Target, a Sel1 repeat family protein from an unclassified Saccharibacter: MENHFMKRSFLTLPLVIALTTSAAISQSLPPDDHQNVASLQSAADQGNSDAQLKLGIMYFNGQEVPQNEAKAAEWFQKSADQGDENAQKALKALFR

Starting nanobody, numbered sequentially along its chain: EVQLVESGGGLVQAGGSLRLSCVASGIDLSDNWLAWYRQPPGNERDWVATIIGSITDQADSVKGRFTVSRDNAKNTLYLQMNSLEPEDTATYYCWDFDDYIWGQGTLVTVSS

In silico complex, binder last:
């Protein structure tokens, strides 16, 4: 009884999952960028090299966090250690 | 022989748009860490936007209005400026972190 209905109904529920992304879109509207920094920080901690590079840029410019070149270098290094050539260039530019 | 040359500045009414260009000669911008800065009259240079690889970021004051991009085939850095406000009035400079060189600047004046 449940197996029949759930099997067919849940094949169409992917569209409902798309509707739950509208809640995520709503969450991306909040006025401050704390969520963006927190998302970037989480992704960077989990090893996402693009997030690590972006976080390094944010510390370098003082974007949404206090400017801190030492922290920028740390994040650039983590991204560079994963082979990100842009992060390698960022480190080279910082240390000349 | 190495230089960056900005262009596209001018007088524009508030709410208007401009696209700035920064053309490089003697160096290749395609892999470089690049930025736009601006100097309002009587003030210091402030950071506007950054690009490295496919990663970009913008200052809070221009977020959602300005977009930085690069055209590798033309060796050119761009700044698309929309919804301009009088406080955007400044001389705009491109900067190359890899080669440690500034452009000469292009003046943007936004009238109300």

All structures and binding effects here are computed, not measured in a laboratory.

## Candidate 1

Does the N32F variant bind less or more avidly than the starting nanobody? Less avidly, by prediction. Binder N32, in CDR1, only grazes target K89. With phenylalanine there, the binder cannot be placed reliably, so contacts do not explain the loss. The starting design remains the incumbent.

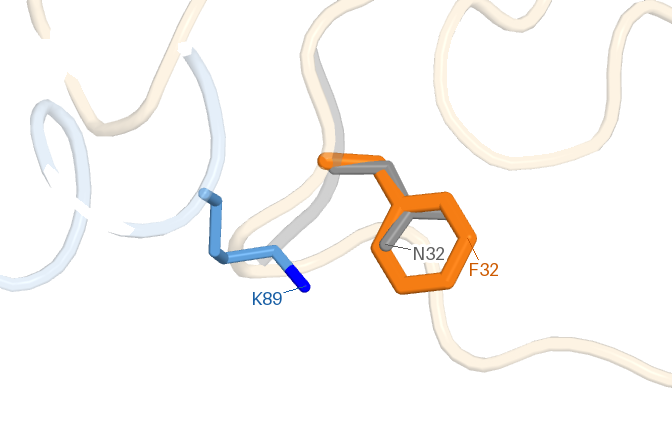
N32F is overlaid on the earlier pose beside target K89, with the old side chain gray, the new one orange and the target blue. Each close-up shows one of several predicted models, with close polar atoms joined by dashes; the description keeps to bonds found in a majority of the models.

## Candidate 2

Would N32V+I52M+D57E tighten or loosen the grip? Loosen it, the prediction says. In the incumbent's CDR2, I52 rests against target N86, while binder N32 and D57 make only glancing contact. The variant has no dependable pose, and no single mutation can be blamed.

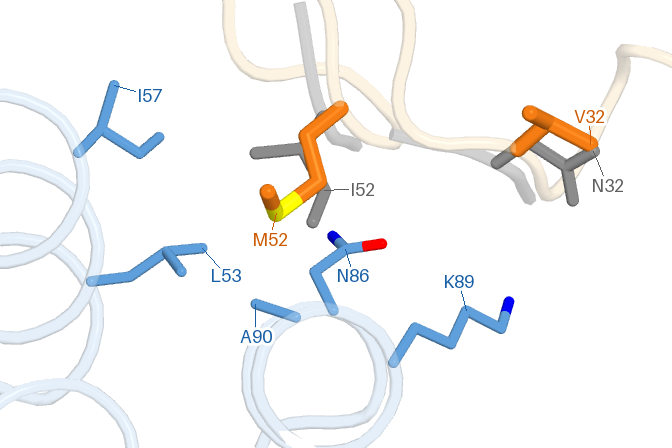
I52M and N32V are shown with target L53, I57, N86, K89 and A90.

## Candidate 3

Is N32S+A59I+Y100N deleterious to binding? Yes, it is predicted to be. The original residues lie at the interface's fringe: N32 near target K89, A59 near target Q63, and Y100, in CDR3, near target A93 and R96. The new binding geometry is uncertain, leaving the cause open.

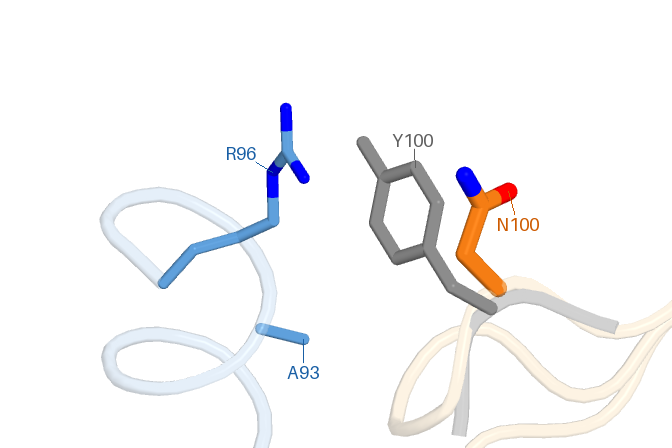
Y100N is overlaid on the earlier pose beside target A93 and R96.

## Candidate 4

Which binds more tightly, I52H+S54T+D98Y or the incumbent? The incumbent is expected to. Its I52 lies against target N86, which its S54 brushes, and its D98 forms a salt bridge with target K89. Tyrosine cannot keep that charge pair, a possible cost, but the variant offers no trustworthy pose to check.

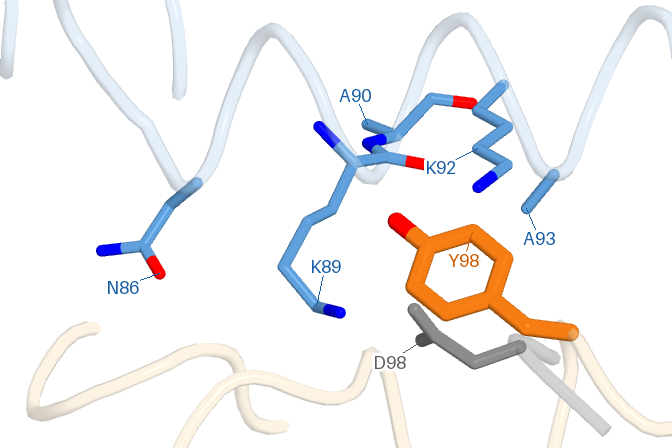
D98Y is overlaid on the earlier pose among target N86, K89, A90, K92 and A93.

## Candidate 5

In which direction does I52V+S54T+Y100R push binding? Sharply upward, as modelled. Where I52 leaned on target N86, the smaller valine also meets the hydrophobic helix residues L53 and I57. Binder T54 makes no persistent contact. Y100 scarcely reached the target, whereas R100 lies along target R96 and hydrogen-bonds to the backbone of A93 and R96.

Arginine suits backbone carbonyls, which may outweigh its nearness to positively charged R96 and binder W33's lost contact with target A93. Credit belongs to the combination, which becomes the incumbent.

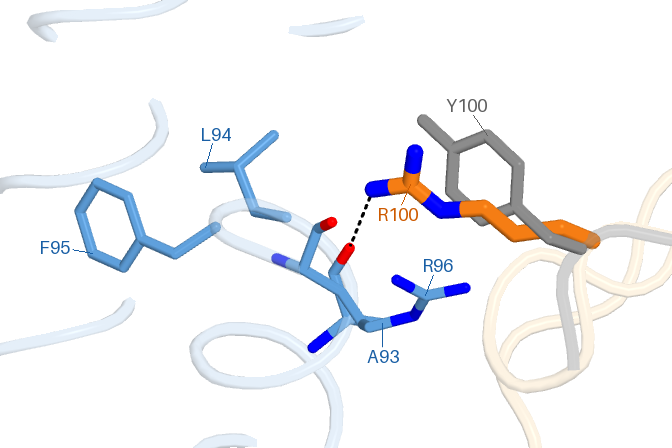
Y100R is shown with target A93, L94, F95 and R96.

## Candidate 6

Should A59H be avoided? Not necessarily; its predicted effect is neutral. Alanine and histidine alike only skim target Q63, so the added ring apparently finds little to do at this edge of CDR2. The mutation is not kept.

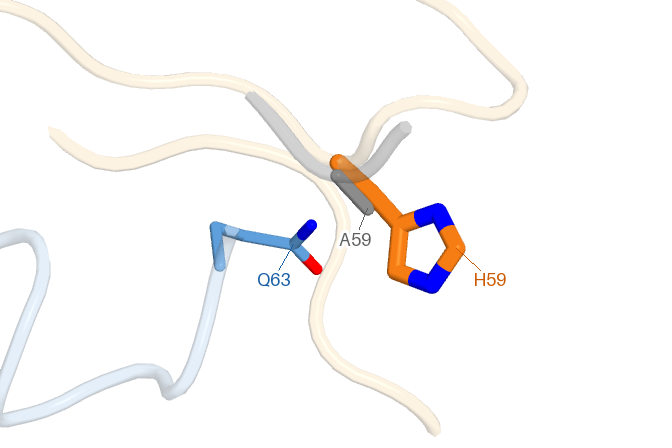
A59H is shown beside target Q63.

## Candidate 7

Does the I55T variant bind less or more avidly than the incumbent? More avidly, as computed. In CDR2, I55 sits against target D50, L53, K54 and I57. Threonine retains L53 and K54 and adds a hydrogen bond to target N86. Its methyl and hydroxyl groups plausibly suit this partly hydrophobic, partly polar patch.

Elsewhere, target K89 trades a hydrogen bond with binder N32 for a salt bridge with binder D31. Binder W33 and W47 pick up target A93 and I57, respectively, while V52 lets go of target L53 and I57. I55T is carried forward.

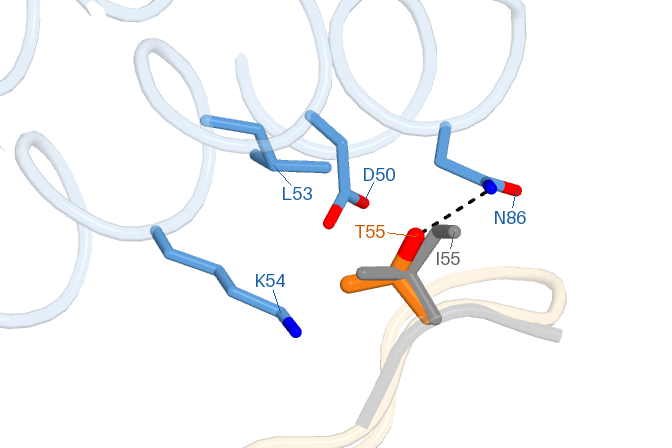
I55T is shown with target D50, L53, K54 and N86, the old binder overlaid on the new pose.

## Candidate 8

Would V52F tighten or loosen the grip? It is predicted to loosen it greatly. Binder V52 now nestles against K89 and A90 on a target helix. A phenyl ring may be too bulky there, although without a reliable pose crowding remains an inference. Valine stays.

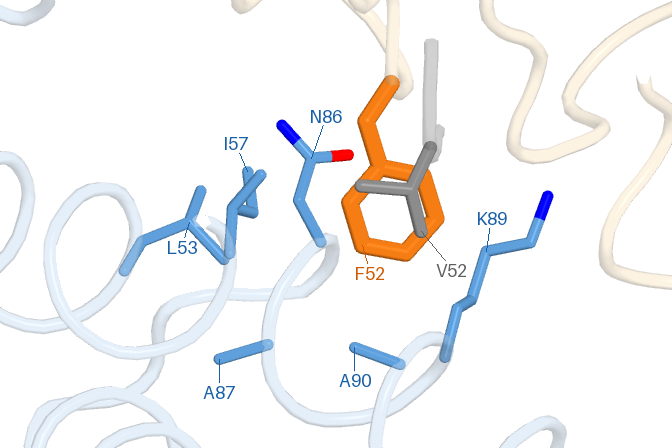
V52F is shown among target L53, I57, N86, A87, K89 and A90.

## Candidate 9

Is D98Y alone deleterious to binding? Yes, severely so in the prediction. Binder D98 touches target A93 and makes a backbone hydrogen bond to target R96. Tyrosine instead lies against target N86, K89 and A90, hydrogen-bonding to N86.

The binder shifts, separating its W47, V52 and T55 from target I57, K89 and N86, respectively. The ring's new contacts seem to come at the expense of a better overall fit, and D98 is retained.

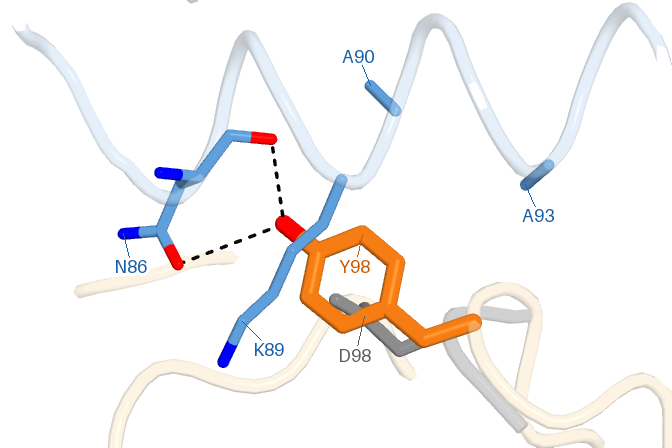
D98Y is shown with target N86, K89, A90 and A93, the old binder overlaid on the new pose.

## Candidate 10

Compare A59M+F97W+D98S with the incumbent: which binds more tightly? The incumbent, by a wide computed margin. Its A59 is peripheral, but F97 presses on target F60, A93 and L94, and D98 engages target A93 and R96. Altering these CDR3 neighbours together may spoil the fit, but the variant's placement is too uncertain to tell.

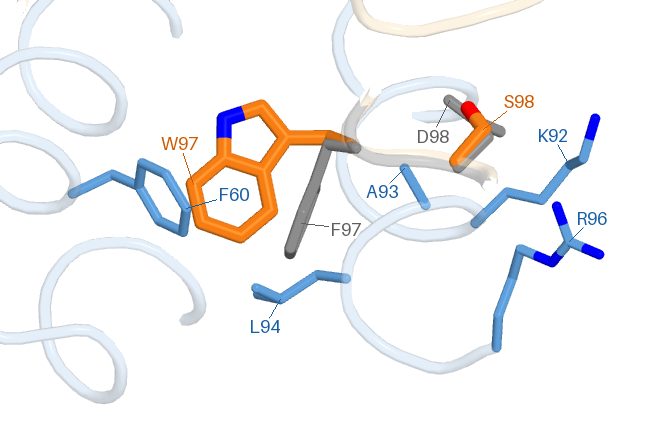
F97W and D98S are overlaid on the earlier pose near target F60, K92, A93, L94 and R96.

## Candidate 11

In which direction does F97Q push binding? Upward, according to the prediction. Glutamine gives up phenylalanine's contacts with target F60 and L94, keeping only A93, while binder R100 gains a hydrogen bond to the backbone of target L94. A slimmer, flexible side chain may let CDR3 settle better, repaying the lost hydrophobic contact. F97Q joins the incumbent.

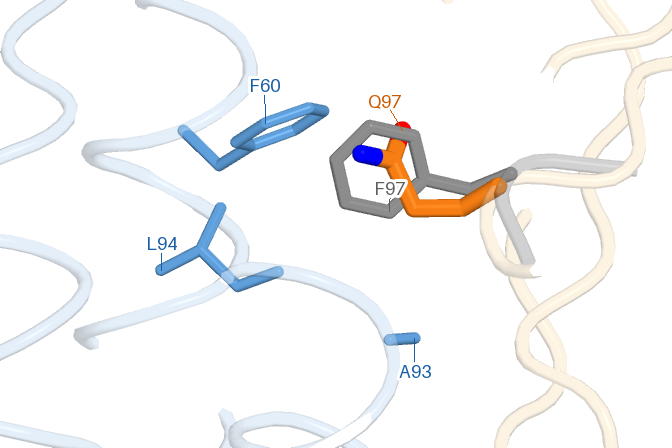
F97Q is shown with target F60, A93 and L94.

## Candidate 12

Should D99A be avoided? Not necessarily; modelled binding is about the same. In CDR3, D99 just brushes target R96, and alanine has no lasting contact. The carboxylate apparently contributes little despite the opposite charge nearby. The incumbent stands.

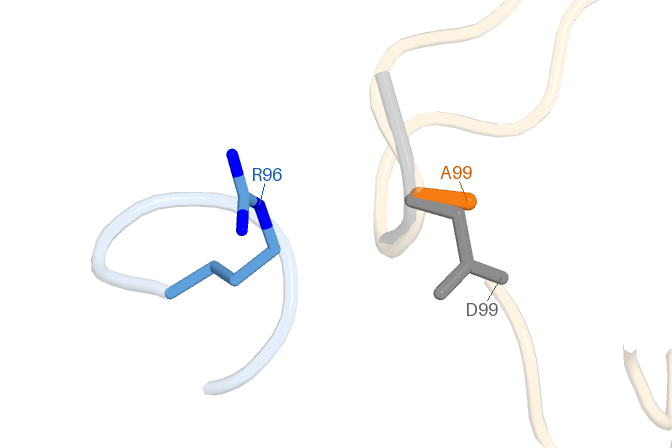
D99A is shown beside target R96.

## Candidate 13

Does the D31E variant bind less or more avidly than the incumbent? About equally, by prediction. Either acid at this CDR1 position rests against target K89 and forms a salt bridge with it. The flexible lysine probably accommodates the extra length. D31 is kept.

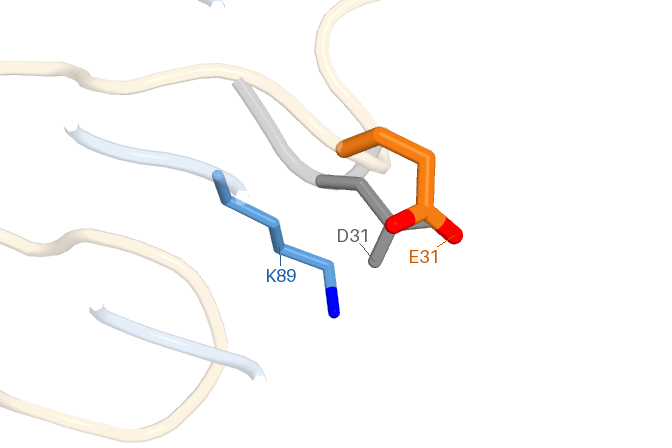
D31E is shown beside target K89.

## Candidate 14

Would D57P tighten or loosen the grip? Likely neither, as computed. In CDR2, proline exchanges aspartate's contact with target K54 for one with hydrophobic I57. Binder Y37 and W47 gain packing against target N61 and M58, respectively. However, binder T50 loses target I57, and T55 loses target K54 and its hydrogen bond to N86. The changes appear to cancel, and D57 stays.

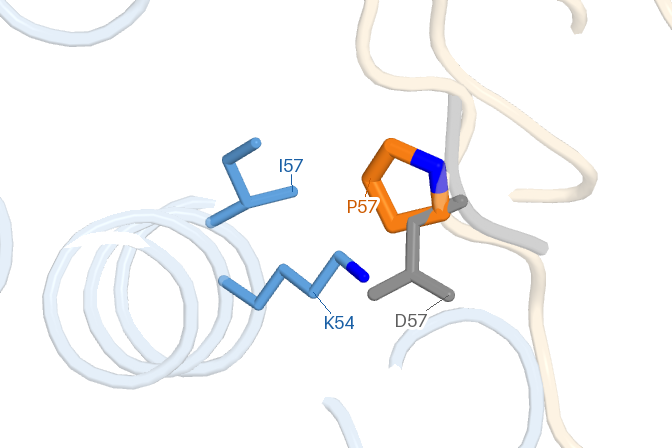
D57P is shown with target K54 and I57, the old binder overlaid on the new pose.

## Candidate 15

Is A59D+D98L+D99S deleterious to binding? Yes, predicted binding falls steeply. Binder positions 59 and 99 remain marginal. Where D98 touched target A93, leucine spans K92, A93 and R96, with a backbone hydrogen bond to R96.

Binder S30 and N32 gain hydrogen bonds to target K89, and V52 regains target I57. Yet binder D31 loses its salt bridge with K89, and Y37 its hydrogen bond to target N61. These losses may dominate, though no mutation is isolated. None is kept.

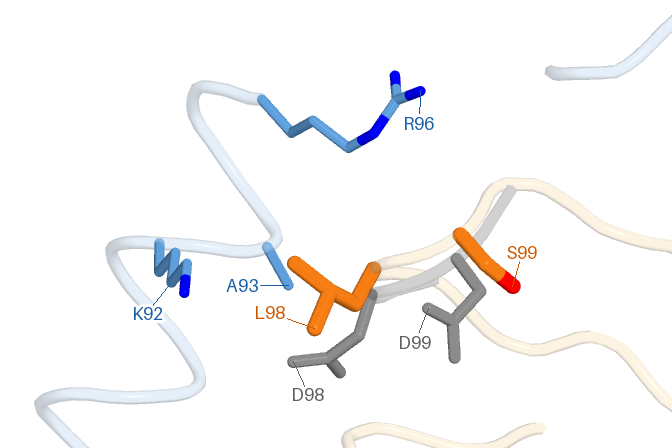
D98L and D99S are shown with target K92, A93 and R96, the old binder overlaid on the new pose.

## Candidate 16

Which binds more tightly, G53Y+T55F+R100D or the incumbent? The incumbent is predicted to, by far. Y53 lies against target E85, N86 and K89, where glycine made little contact. F55 adds target I57 to threonine's partners but hydrogen-bonds to N86 only through backbone. D100, unable to donate hydrogen bonds from its side chain, loses arginine's hold on the backbone of target A93, L94 and R96.

The pose moves: binder W95 meets target F60, while binder W47 and T50 leave target I57. Both added bulk and lost bonds could be responsible.

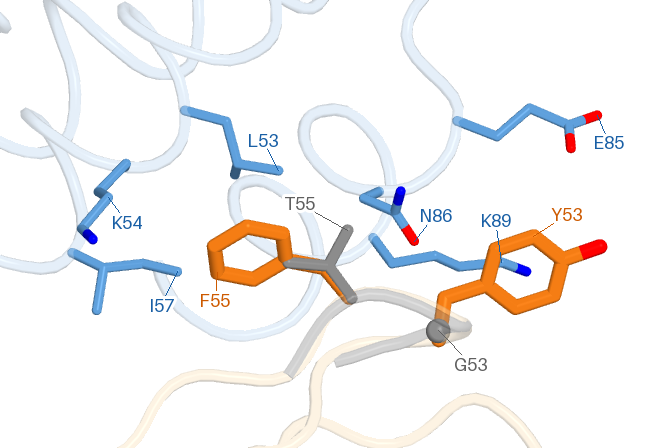
T55F and G53Y are shown with target L53, K54, I57, E85, N86 and K89, the old binder overlaid on the new pose.

## The resulting design

The best design carries I52V+S54T+I55T+F97Q+Y100R and is predicted to bind far better than the start, with a confidently modelled interface: EVQLVESGGGLVQAGGSLRLSCVASGIDLSDNWLAWYRQPPGNERDWVATIVGTTTDQADSVKGRFTVSRDNAKNTLYLQMNSLEPEDTATYYCWDQDDRIWGQGTLVTVSS

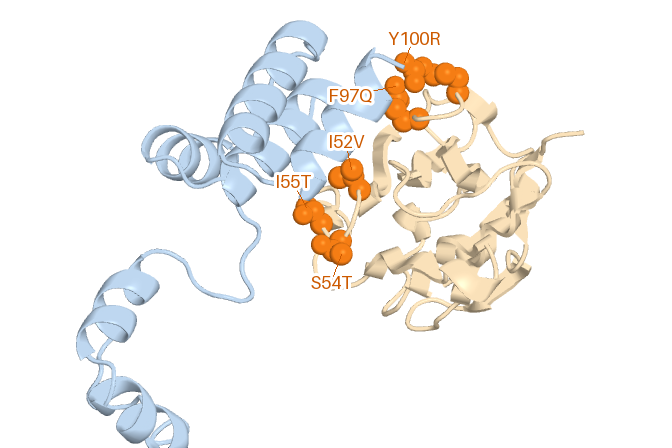
The final complex shows the target in pale blue, the binder in pale orange and the mutated side chains as orange spheres.

## What this target wants

The predictions favor a hydrophobic centre surrounded by well-placed polar contacts. Binder W33 covers target F60, F76, A90, A93 and L94, binder W47 and T50 meet target I57, and binder Y37 hydrogen-bonds to target N61, although none of these positions is varied.

In CDR2, they favor compact side chains: valine at 52 and threonines at 54 and 55, both of which end up hydrogen-bonded to target N86. In CDR3, they favor glutamine over phenylalanine at 97, aspartate at 98, and arginine at 100 to hold the target's C-terminal backbone. The benefits of V52, T54 and R100 are seen only together. At binder position 31, either acid pairs with target K89.

The predictions argue against phenylalanine at binder positions 32 and 52 and tyrosine at 98, and find little to gain from the single mutations at 57, 59 and 99. A larger side chain that adds contacts can still lower predicted binding, so each mutation is best judged across the whole interface.